The target is Doublecortin domain-containing protein from Rozella allomycis, and the binder is a nanobody.

Target sequence: MPPSDVFSRLTNTSTYTGTHKEKLNALKKAEKPISIILFRNGDKNDQGYKLMVKNFRTFDQVLRCATENVKLITGPVKKIYKSDLKTRIRSIDEFQDGECYLCCSGEAPNPGRLPTAMKVENQ
Starting nanobody: DVQLQESGGGLVQAGGSLRLSCAASGSVDDFIMMGWWRQAPGKEREFVARILSNGRIRLADSVKGRFTISIDSAENTLALQMNRLKPEDTAVYYCFAALLRGYWGQGTQVTVSS

Co-folded model of the target and the binder:
């Protein structure tokens, strides 16, 4: 279907509805890289470490980066948990933008020493 | 490092309103998450509200319907509008923002009298 003069005017003028701009902004927002915050198990004062998920192709790469930057006293990062302290993340696709995750080595999460920013009620 | 400074606290009667602001030394559009926690005397710091970079909001059940969290890009601030305040809302309110690391503000006192 060839473009009409009306369509061209709509796309070339300020009278074109906000629909196109709104769609473009939504697409840009949907394409925004996912970033997460990783926290050290057992350290209430840990400030966390931001990780951009797109920089990694495998979950093992995430674990290596977390090991170098979260710096658990207990050893390398082997497990990553959601803020519920029960759900273990096992693949990159499970990460959600802006969410906090707890890093553990071989030990279980320590709710009594959870970093403060991870304490999100009814969450 | 990022510096966060809260303002807008004070003394208010029950049923009243306050608006808290958190000024950031970095752009509020660059944070992956910002939020508010509060700490009453003798209690641990508890969650109030957070907003993610994708616009998703979470509120604690105790403030749902009364508090609103927002980012004001023009003012470069995080805001917490607090309506229908109760004595139980009395606390020091802390701003939190996550950029490369998480940062806390120094807190602002909110006191709600009966």
């Amino acid at each position: 279907m060839p473009p009409s003069d009306v369509f061209s005017r709509l796309t070339n003028t300020s009278t074109y509805t906000g629909t196109h701009k709104e769609k473009l902004n939504a697409l840009k927002k949907a394409e925004k890289p996912i970033s997460i915050i990783l926290f050290r198990n057992g350290d209430k004062n840990d400030q966390g470490y931001k990780l951009m998920v797109k920089n990694f192709r495998t979950f093992d790469q995430v674990l290596r980066c977390a090991t170098e930057n979260v710096k658990l006293i207990t050893g390398p990062v082997k497990k990553i948990y959601k803020s519920d302290l029960k759900t273990r993340i096992r693949s990159i696709d499970e990460f959600q933008d802006g969410e906090c995750y707890l890093c553990c080595s071989g030990e279980a999460p320590n709710p009594g020493r959870l970093p403060t920013a991870m304490k999100v009620e009814n969450q | 490092d990022v510096q966060l400074q809260e303002s807008g606290g004070g003394l208010v009667q029950a049923g009243g309103s306050l608006r808290l602001s958190c000024a950031a030394s970095g752009s509020v559009d660059d944070f992956i998450m910002m939020g508010w926690w509060r700490q009453a005397p003798g209690k641990e710091r508890e969650f109030v509200a957070r907003i993610l970079s994708n616009g998703r909001i979470r509120l604690a059940d105790s403030v749902k319907g009364r508090f609103t969290i927002s980012i004001d890009s023009a003012e470069n601030t995080l805001a917490l509008q607090m309506n229908r305040l109760k004595p139980e809302d009395t606390a020091v309110y802390y701003c939190f923002a996550a950029l490369l690391r998480g940062y806390w503000g120094q807190g602002t006192q909110v006191t709600v009298s009966s």

Every structure and every outcome below is computed, not measured: these are likely effects according to a structural model, and none has been verified.

Take two substitutions together, valine in place of Leu52 in the binder's second binding loop (CDR2) and leucine in place of Phe96 in its third (CDR3). Is this variant likely to gain or lose affinity for the target? It is likely to lose a great deal, by prediction, so the incumbent stays as it is. In the incumbent, Leu52 rests against the target's Gly98 and Phe96 against its Ala117. With both changed, the model finds no placement it trusts. Both new side chains are still greasy, but valine is smaller and leucine has no aromatic ring, which may be part of the problem. The pair can't be split into separate blame.

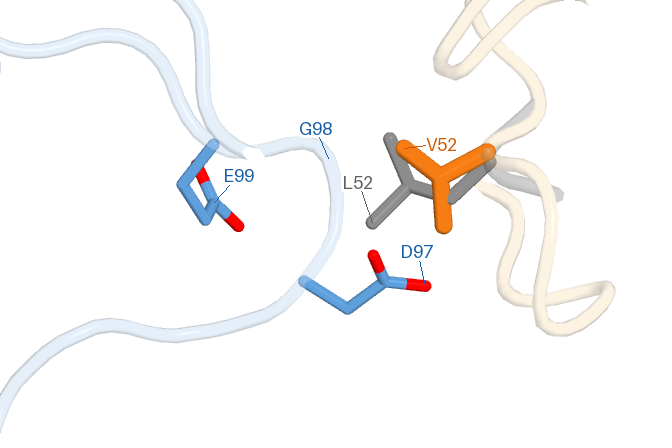
Valine in place of the binder's Leu52, laid onto the earlier design's pose near target residues Asp97, Gly98 and Glu99; the old side chain is gray, the new one orange and the target blue. Each close-up shows one of several predicted models, with close polar atoms joined by dashes; only those that persist from model to model count as bonds in the text.

Can you order leucine in place of Arg101 plus isoleucine in place of Gly102, both in CDR3, without worrying about losing binding? No, binding is predicted to drop sharply, and the incumbent is kept. Arg101 touches the target's Gln47 and hydrogen-bonds to it, while Gly102 bonds to the same residue through its own backbone. The variant has no reliable modelled pose. Leucine can't replace arginine's polar contact, and isoleucine adds bulk where glycine has none; either could plausibly hurt.

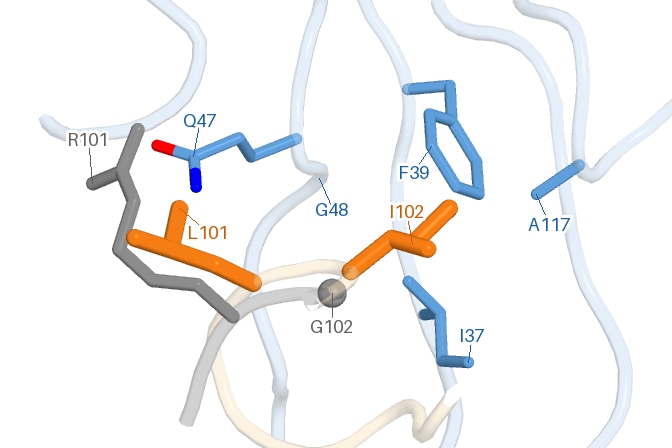
Leucine in place of Arg101 and isoleucine in place of Gly102, laid onto the earlier design's pose, with target residues Ile37, Phe39, Gln47, Gly48 and Ala117.

Suppose you're tempted to drop tyrosine in place of Arg50 (CDR2) with serine in place of Arg101 (CDR3). Would that mean missing a better binder? No, drop it; binding is predicted to decline by a large margin, and the incumbent stands. Arg50 forms a salt bridge with the target's Glu99, and Arg101 reaches Gln47. Again the model can't place the variant dependably. Tyrosine carries no positive charge to offer Glu99, a likely cost, though the serine may contribute too.

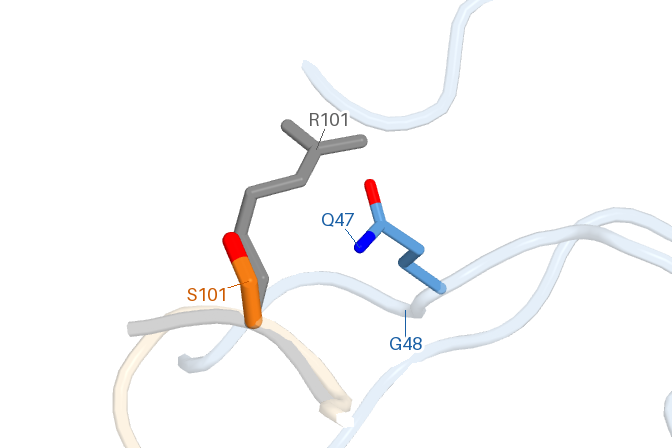
Serine in place of Arg101, laid onto the earlier design's pose beside target residues Gln47 and Gly48.

Would valine in place of Ile32, in the first binding loop (CDR1), and asparagine in place of Arg58, in CDR2, make the binder better? Probably, yes: the model predicts a plain improvement, and both substitutions carry forward. Val32 keeps Ile32's neighbors on the target, Ser35, Ile36, Ile37 and Lys50, and adds Gly98. Asn58 gives up Arg58's contact with Gln123 and makes no steady one of its own. The slimmer valine seems to suit this patch, and the Gln123 contact looks expendable, though the two effects aren't separated.

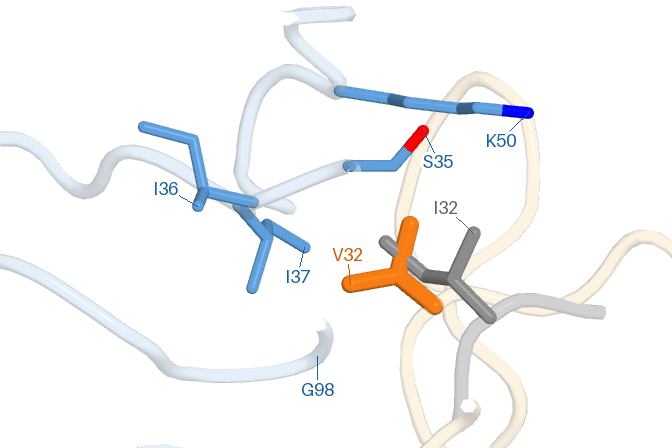
Valine in place of Ile32, near target residues Ser35, Ile36, Ile37, Lys50 and Gly98.

Next come two glutamines in CDR3, one in place of Leu100 and one in place of Gly102. Does this variant represent an improvement in binding? No, a large regression is predicted, and the incumbent holds. Leu100 pairs backbone to backbone with the target's Lys50, and Gly102 does the same with Gln47. The model loses confidence in the whole arrangement. Glutamine can in principle make those backbone bonds too, so the added side chain at glycine's position is a reasonable suspect, but not a proven one.

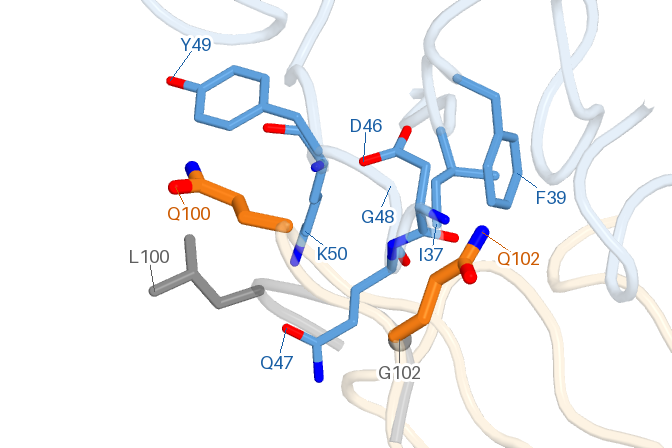
Glutamine in place of both Leu100 and Gly102, laid onto the earlier design's pose, with target residues Ile37, Phe39, Asp46, Gln47, Gly48, Tyr49 and Lys50.

Briefly: glycine in place of Ala98 with arginine in place of Tyr103, both in CDR3, and binding? The pair is predicted to improve it plainly, and both substitutions join the incumbent. The contacts don't say why. Gly98 has less hold on the target's Ile37 than Ala98 had, and residue 103 only grazes Gln47 before and after. Leu100 does gain a contact with Tyr49, but that is a thin basis for an explanation.

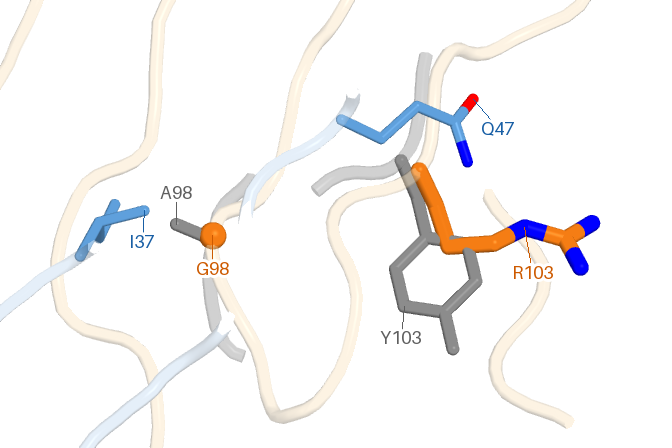
Glycine in place of Ala98 and arginine in place of Tyr103, near target residues Ile37 and Gln47.

Now put threonine in place of Val32 in CDR1 and valine in place of Gly98 in CDR3. Is affinity likely to rise or fall? It is likely to rise plainly, the model predicts, and both substitutions are carried forward. Thr32 still touches Ser35, Ile37 and Gly98 of the target, but lets go of Ile36 and Lys50. Val98 now sits firmly against Ile37, and Phe96 gains Gln47. Leu100 loses Tyr49, and Gly102 loses one backbone bond to Gln47. The likeliest gain is the greasy match between Val98 and Ile37.

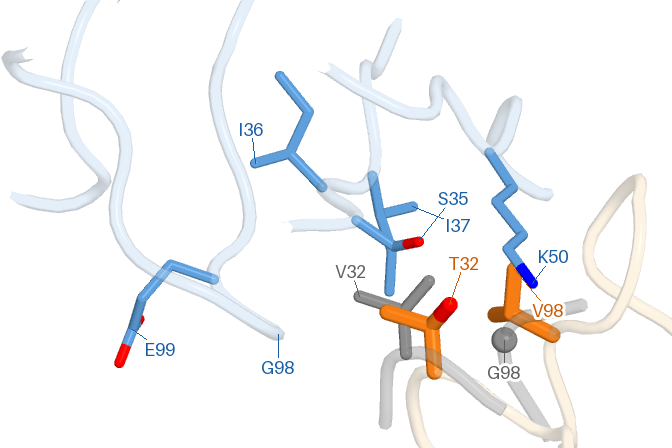
Threonine in place of Val32 and valine in place of Gly98, with target residues Ser35, Ile36, Ile37, Lys50, Gly98 and Glu99.

Can you order isoleucine in place of Thr32 with alanine in place of Val98 and expect binding to hold? No, a large drop is predicted, and the incumbent stays. Ile32 actually regains Ile36 and Lys50. Ala98, however, hardly meets Ile37, and contacts vanish elsewhere: Asn54 with Asp97, Phe96 with Gln47, and a backbone pairing between Gly102 and Gly48. More contact at position 32 doesn't rescue the variant; the smaller side chain at 98 may be what costs it.

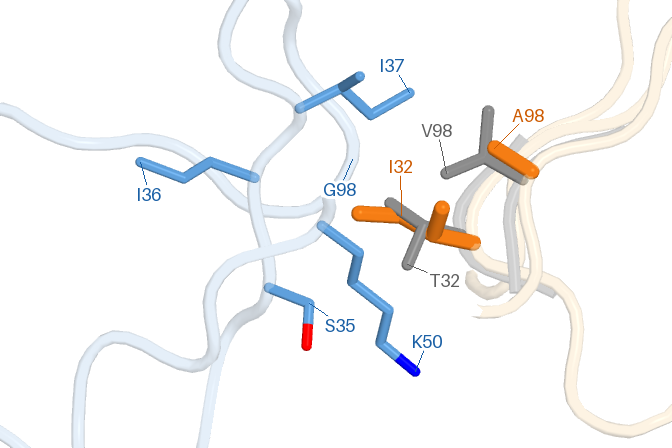
Isoleucine in place of Thr32 and alanine in place of Val98, near target residues Ser35, Ile36, Ile37, Lys50 and Gly98.

Say you're considering dropping arginine in place of Asn58 (CDR2) with valine in place of Leu100 (CDR3). Would a better binder slip away? No, it is predicted to bind about the same, so the incumbent is unchanged. Arg58 touches the target's Val120 and forms a salt bridge with Glu121, where Asn58 had no steady contact. Val100 keeps the backbone pairing with Lys50. Meanwhile Arg50 loses Val120 and Asn54 loses its contact with Asp97, so the new bridge may simply be offset.

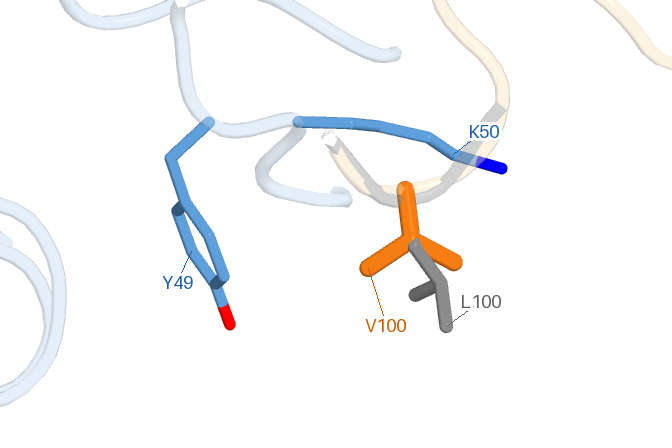
Valine in place of Leu100, beside target residues Tyr49 and Lys50.

Would tyrosine in place of Thr32 (CDR1) and phenylalanine in place of Leu59 (CDR2) make the binder better? Probably not; it is predicted to be worse, and the incumbent remains. Tyr32 gains plenty, including hydrogen bonds to Asp97 and to the backbones of Ser35 and Gly98. Position 59 has no steady target contact either way. But Ser53 and Asn54 both lose their hydrogen bonds at Asp97. The bulkier tyrosine probably displaces them, a poor trade.

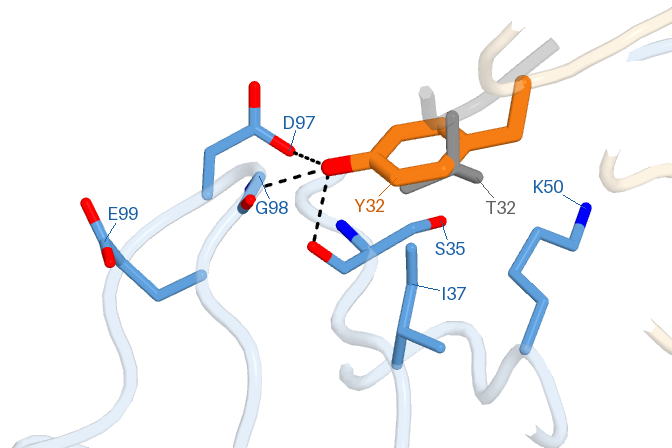
Tyrosine in place of Thr32, near target residues Ser35, Ile37, Lys50, Asp97, Gly98 and Glu99.

Does lysine in place of Phe96 with isoleucine in place of Leu99, both in CDR3, represent an improvement? No, the model predicts a large regression, and the incumbent is retained. Phe96 lies against the target's Gln47 and Ala117, whereas Leu99 only brushes Lys50. No dependable pose emerges for the variant. Exchanging an aromatic ring for a charged chain beside Ala117 is the likelier fault, though the pair was only tested together.

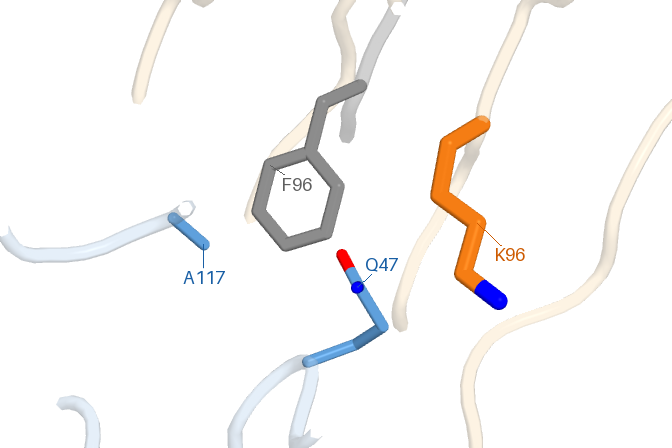
Lysine in place of Phe96, laid beside target residues Gln47 and Ala117.

Briefly: phenylalanine in place of both Leu59 (CDR2) and Gly102 (CDR3), and binding? It is predicted to be badly impaired, and the incumbent stands. Gly102 pairs through its backbone with the target's Gln47 and Gly48; Leu59 makes no steady contact. The modelled pose can't be trusted. Phe59 also appeared in the previous tyrosine step, where the predicted loss was smaller, so the large ring at 102 is the stronger suspect.

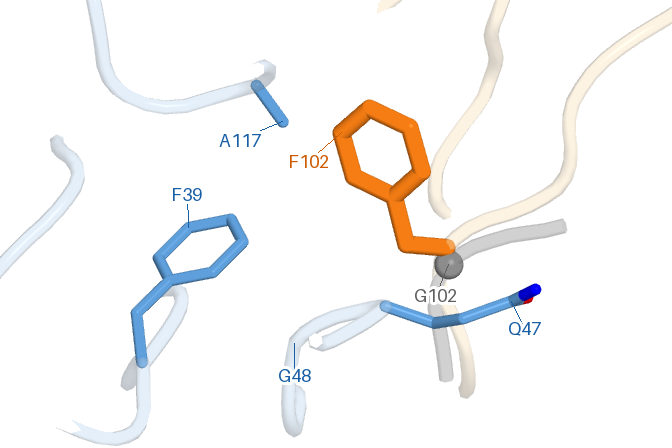
Phenylalanine in place of Gly102, with target residues Phe39, Gln47, Gly48 and Ala117.

Consider glycine in place of Ser53 (CDR2) and tyrosine in place of Arg103 (CDR3). Is affinity likely to move? Likely not; it is predicted to hold about steady, and the incumbent is kept. Gly53 gives up Ser53's hydrogen bond to the target's Asp97, and position 103 still only grazes Gln47. Glu44 gains a salt bridge with Lys119, and Asn58 a contact with Val120. Those gains may cover the lost bond.

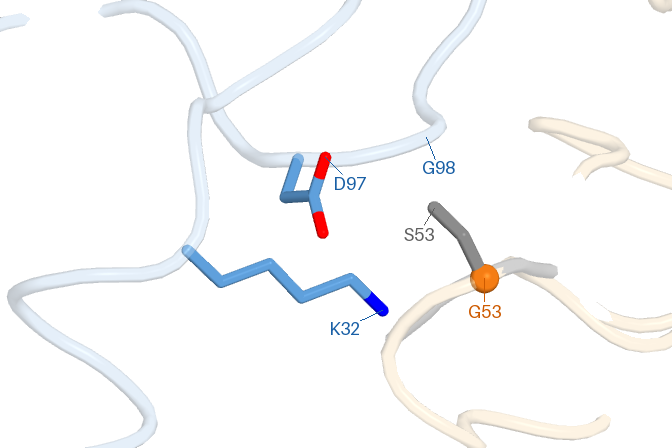
Glycine in place of Ser53, near target residues Lys32, Asp97 and Gly98.

Can you safely order histidine in place of Arg50 with glutamate in place of Ser53, both in CDR2? No, binding is predicted to fall heavily, and the incumbent stays. His50 loses the salt bridge with the target's Glu99 and lies against Lys119 instead. Glu53 finds a salt bridge with Lys32 but sits close to Asp97, another negative charge. The whole pose shifts. Unfavorable charge pairing is a fair inference, with the blame shared.

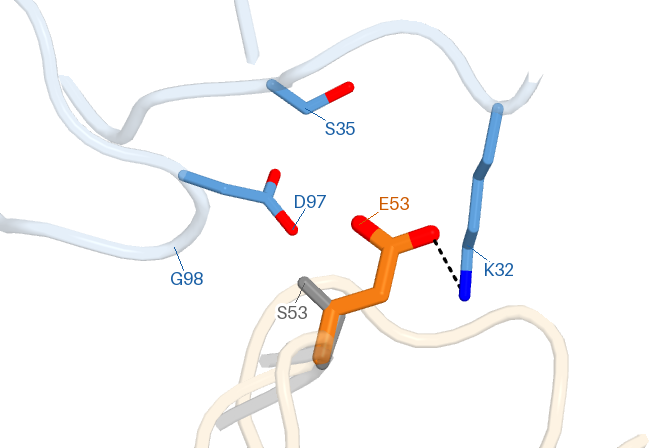
Glutamate in place of Ser53, near target residues Lys32, Ser35, Asp97 and Gly98.

Would leaving out histidine in place of Arg56 (CDR2) with threonine in place of Arg101 (CDR3) cost you a better binder? No, it is predicted to bind about the same, and the incumbent doesn't change. His56 loses a salt bridge with the target's Glu99. Thr101 loses Tyr49 and a hydrogen bond to the backbone of Asn69. Thr32 gains a hydrogen bond to Lys50, but backbone pairings at Leu100 and Gly102 disappear. Arg50 can still answer Glu99's charge, which may soften the loss.

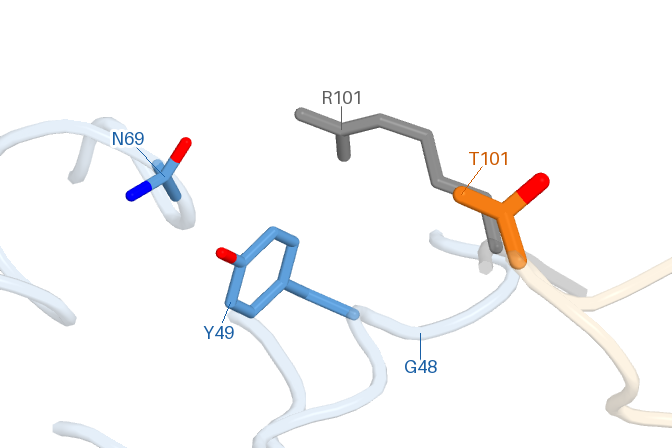
Threonine in place of Arg101, near target residues Gly48, Tyr49 and Asn69.

Would isoleucine in place of Thr32 (CDR1) and glutamate in place of Leu99 (CDR3) make the binder better? Probably not; it looks unchanged by prediction, and the incumbent holds. Ile32 again adds Ile36 and Lys50, and Glu99 of the binder bonds to Lys50 through its backbone. Against that, Ser53 and Asn54 lose their contacts with Asp97. Gains and losses seem to balance. Ile32 is tolerated here, which throws more suspicion on Ala98 in the earlier pairing.

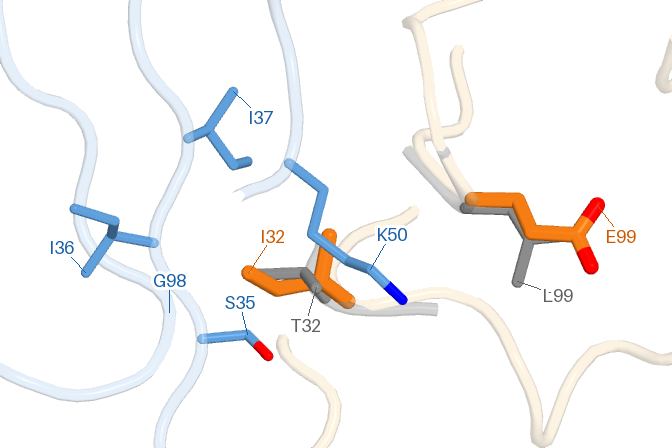
Isoleucine in place of Thr32 and glutamate in place of Leu99, with target residues Ser35, Ile36, Ile37, Lys50 and Gly98.

Does aspartate in place of Asn54 (CDR2) with asparagine in place of Leu100 (CDR3) improve binding? No; it is predicted to be neither better nor worse, and the incumbent stays. Asp54 loses Asn54's hydrogen bond to the backbone of the target's Asp97 and brings a like charge near it. Arg56 picks up a bond to that same backbone, which may compensate. Asn100 keeps the backbone pairing with Lys50.

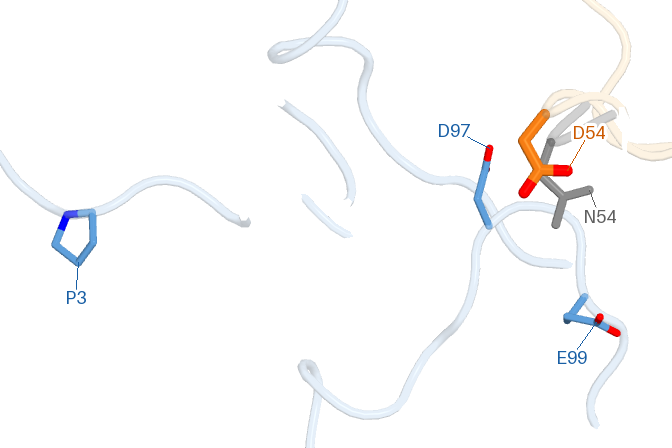
Aspartate in place of Asn54, near target residues Pro3, Asp97 and Glu99.

The overall best is therefore the incumbent with Thr32, Asn58, Val98 and Arg103, predicted to be far better than the starting nanobody.

Final nanobody: DVQLQESGGGLVQAGGSLRLSCAASGSVDDFTMMGWWRQAPGKEREFVARILSNGRINLADSVKGRFTISIDSAENTLALQMNRLKPEDTAVYYCFAVLLRGRWGQGTQVTVSS

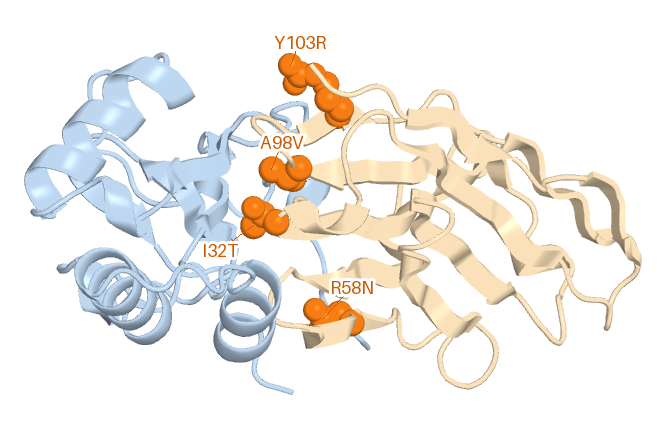
The whole final complex, target pale blue and binder pale orange, with the side chains that differ from the start shown as orange spheres.

What does this target want from a binder? The predictions favor a small, uncharged side chain at 32, where threonine does best; tyrosine there fares worse, in company with Phe59. At 98 they favor valine, which is greasy enough to fill the space by the target's Ile37. Phe96 is best left aromatic beside Ala117, and Leu52 best left alone beside Gly98, though neither was tested singly. Arg50 should keep its positive charge for Glu99: both replacements fail badly, each with a partner.

Gly102 gives the most consistent warning. Isoleucine, glutamine and phenylalanine all coincide with large predicted losses, so avoid any side chain there. Position 100 is more forgiving, since valine and asparagine both keep the backbone pairing with Lys50. Positions 53, 54, 56, 58 and 103 each accept at least one alternative at little predicted cost. Arg101 is less clear: threonine is tolerated, while leucine and serine appear only in failing pairs. Near Asp97, small polar side chains such as Ser53 and Asn54 fit well, and added negative charge is a risk without a clear benefit.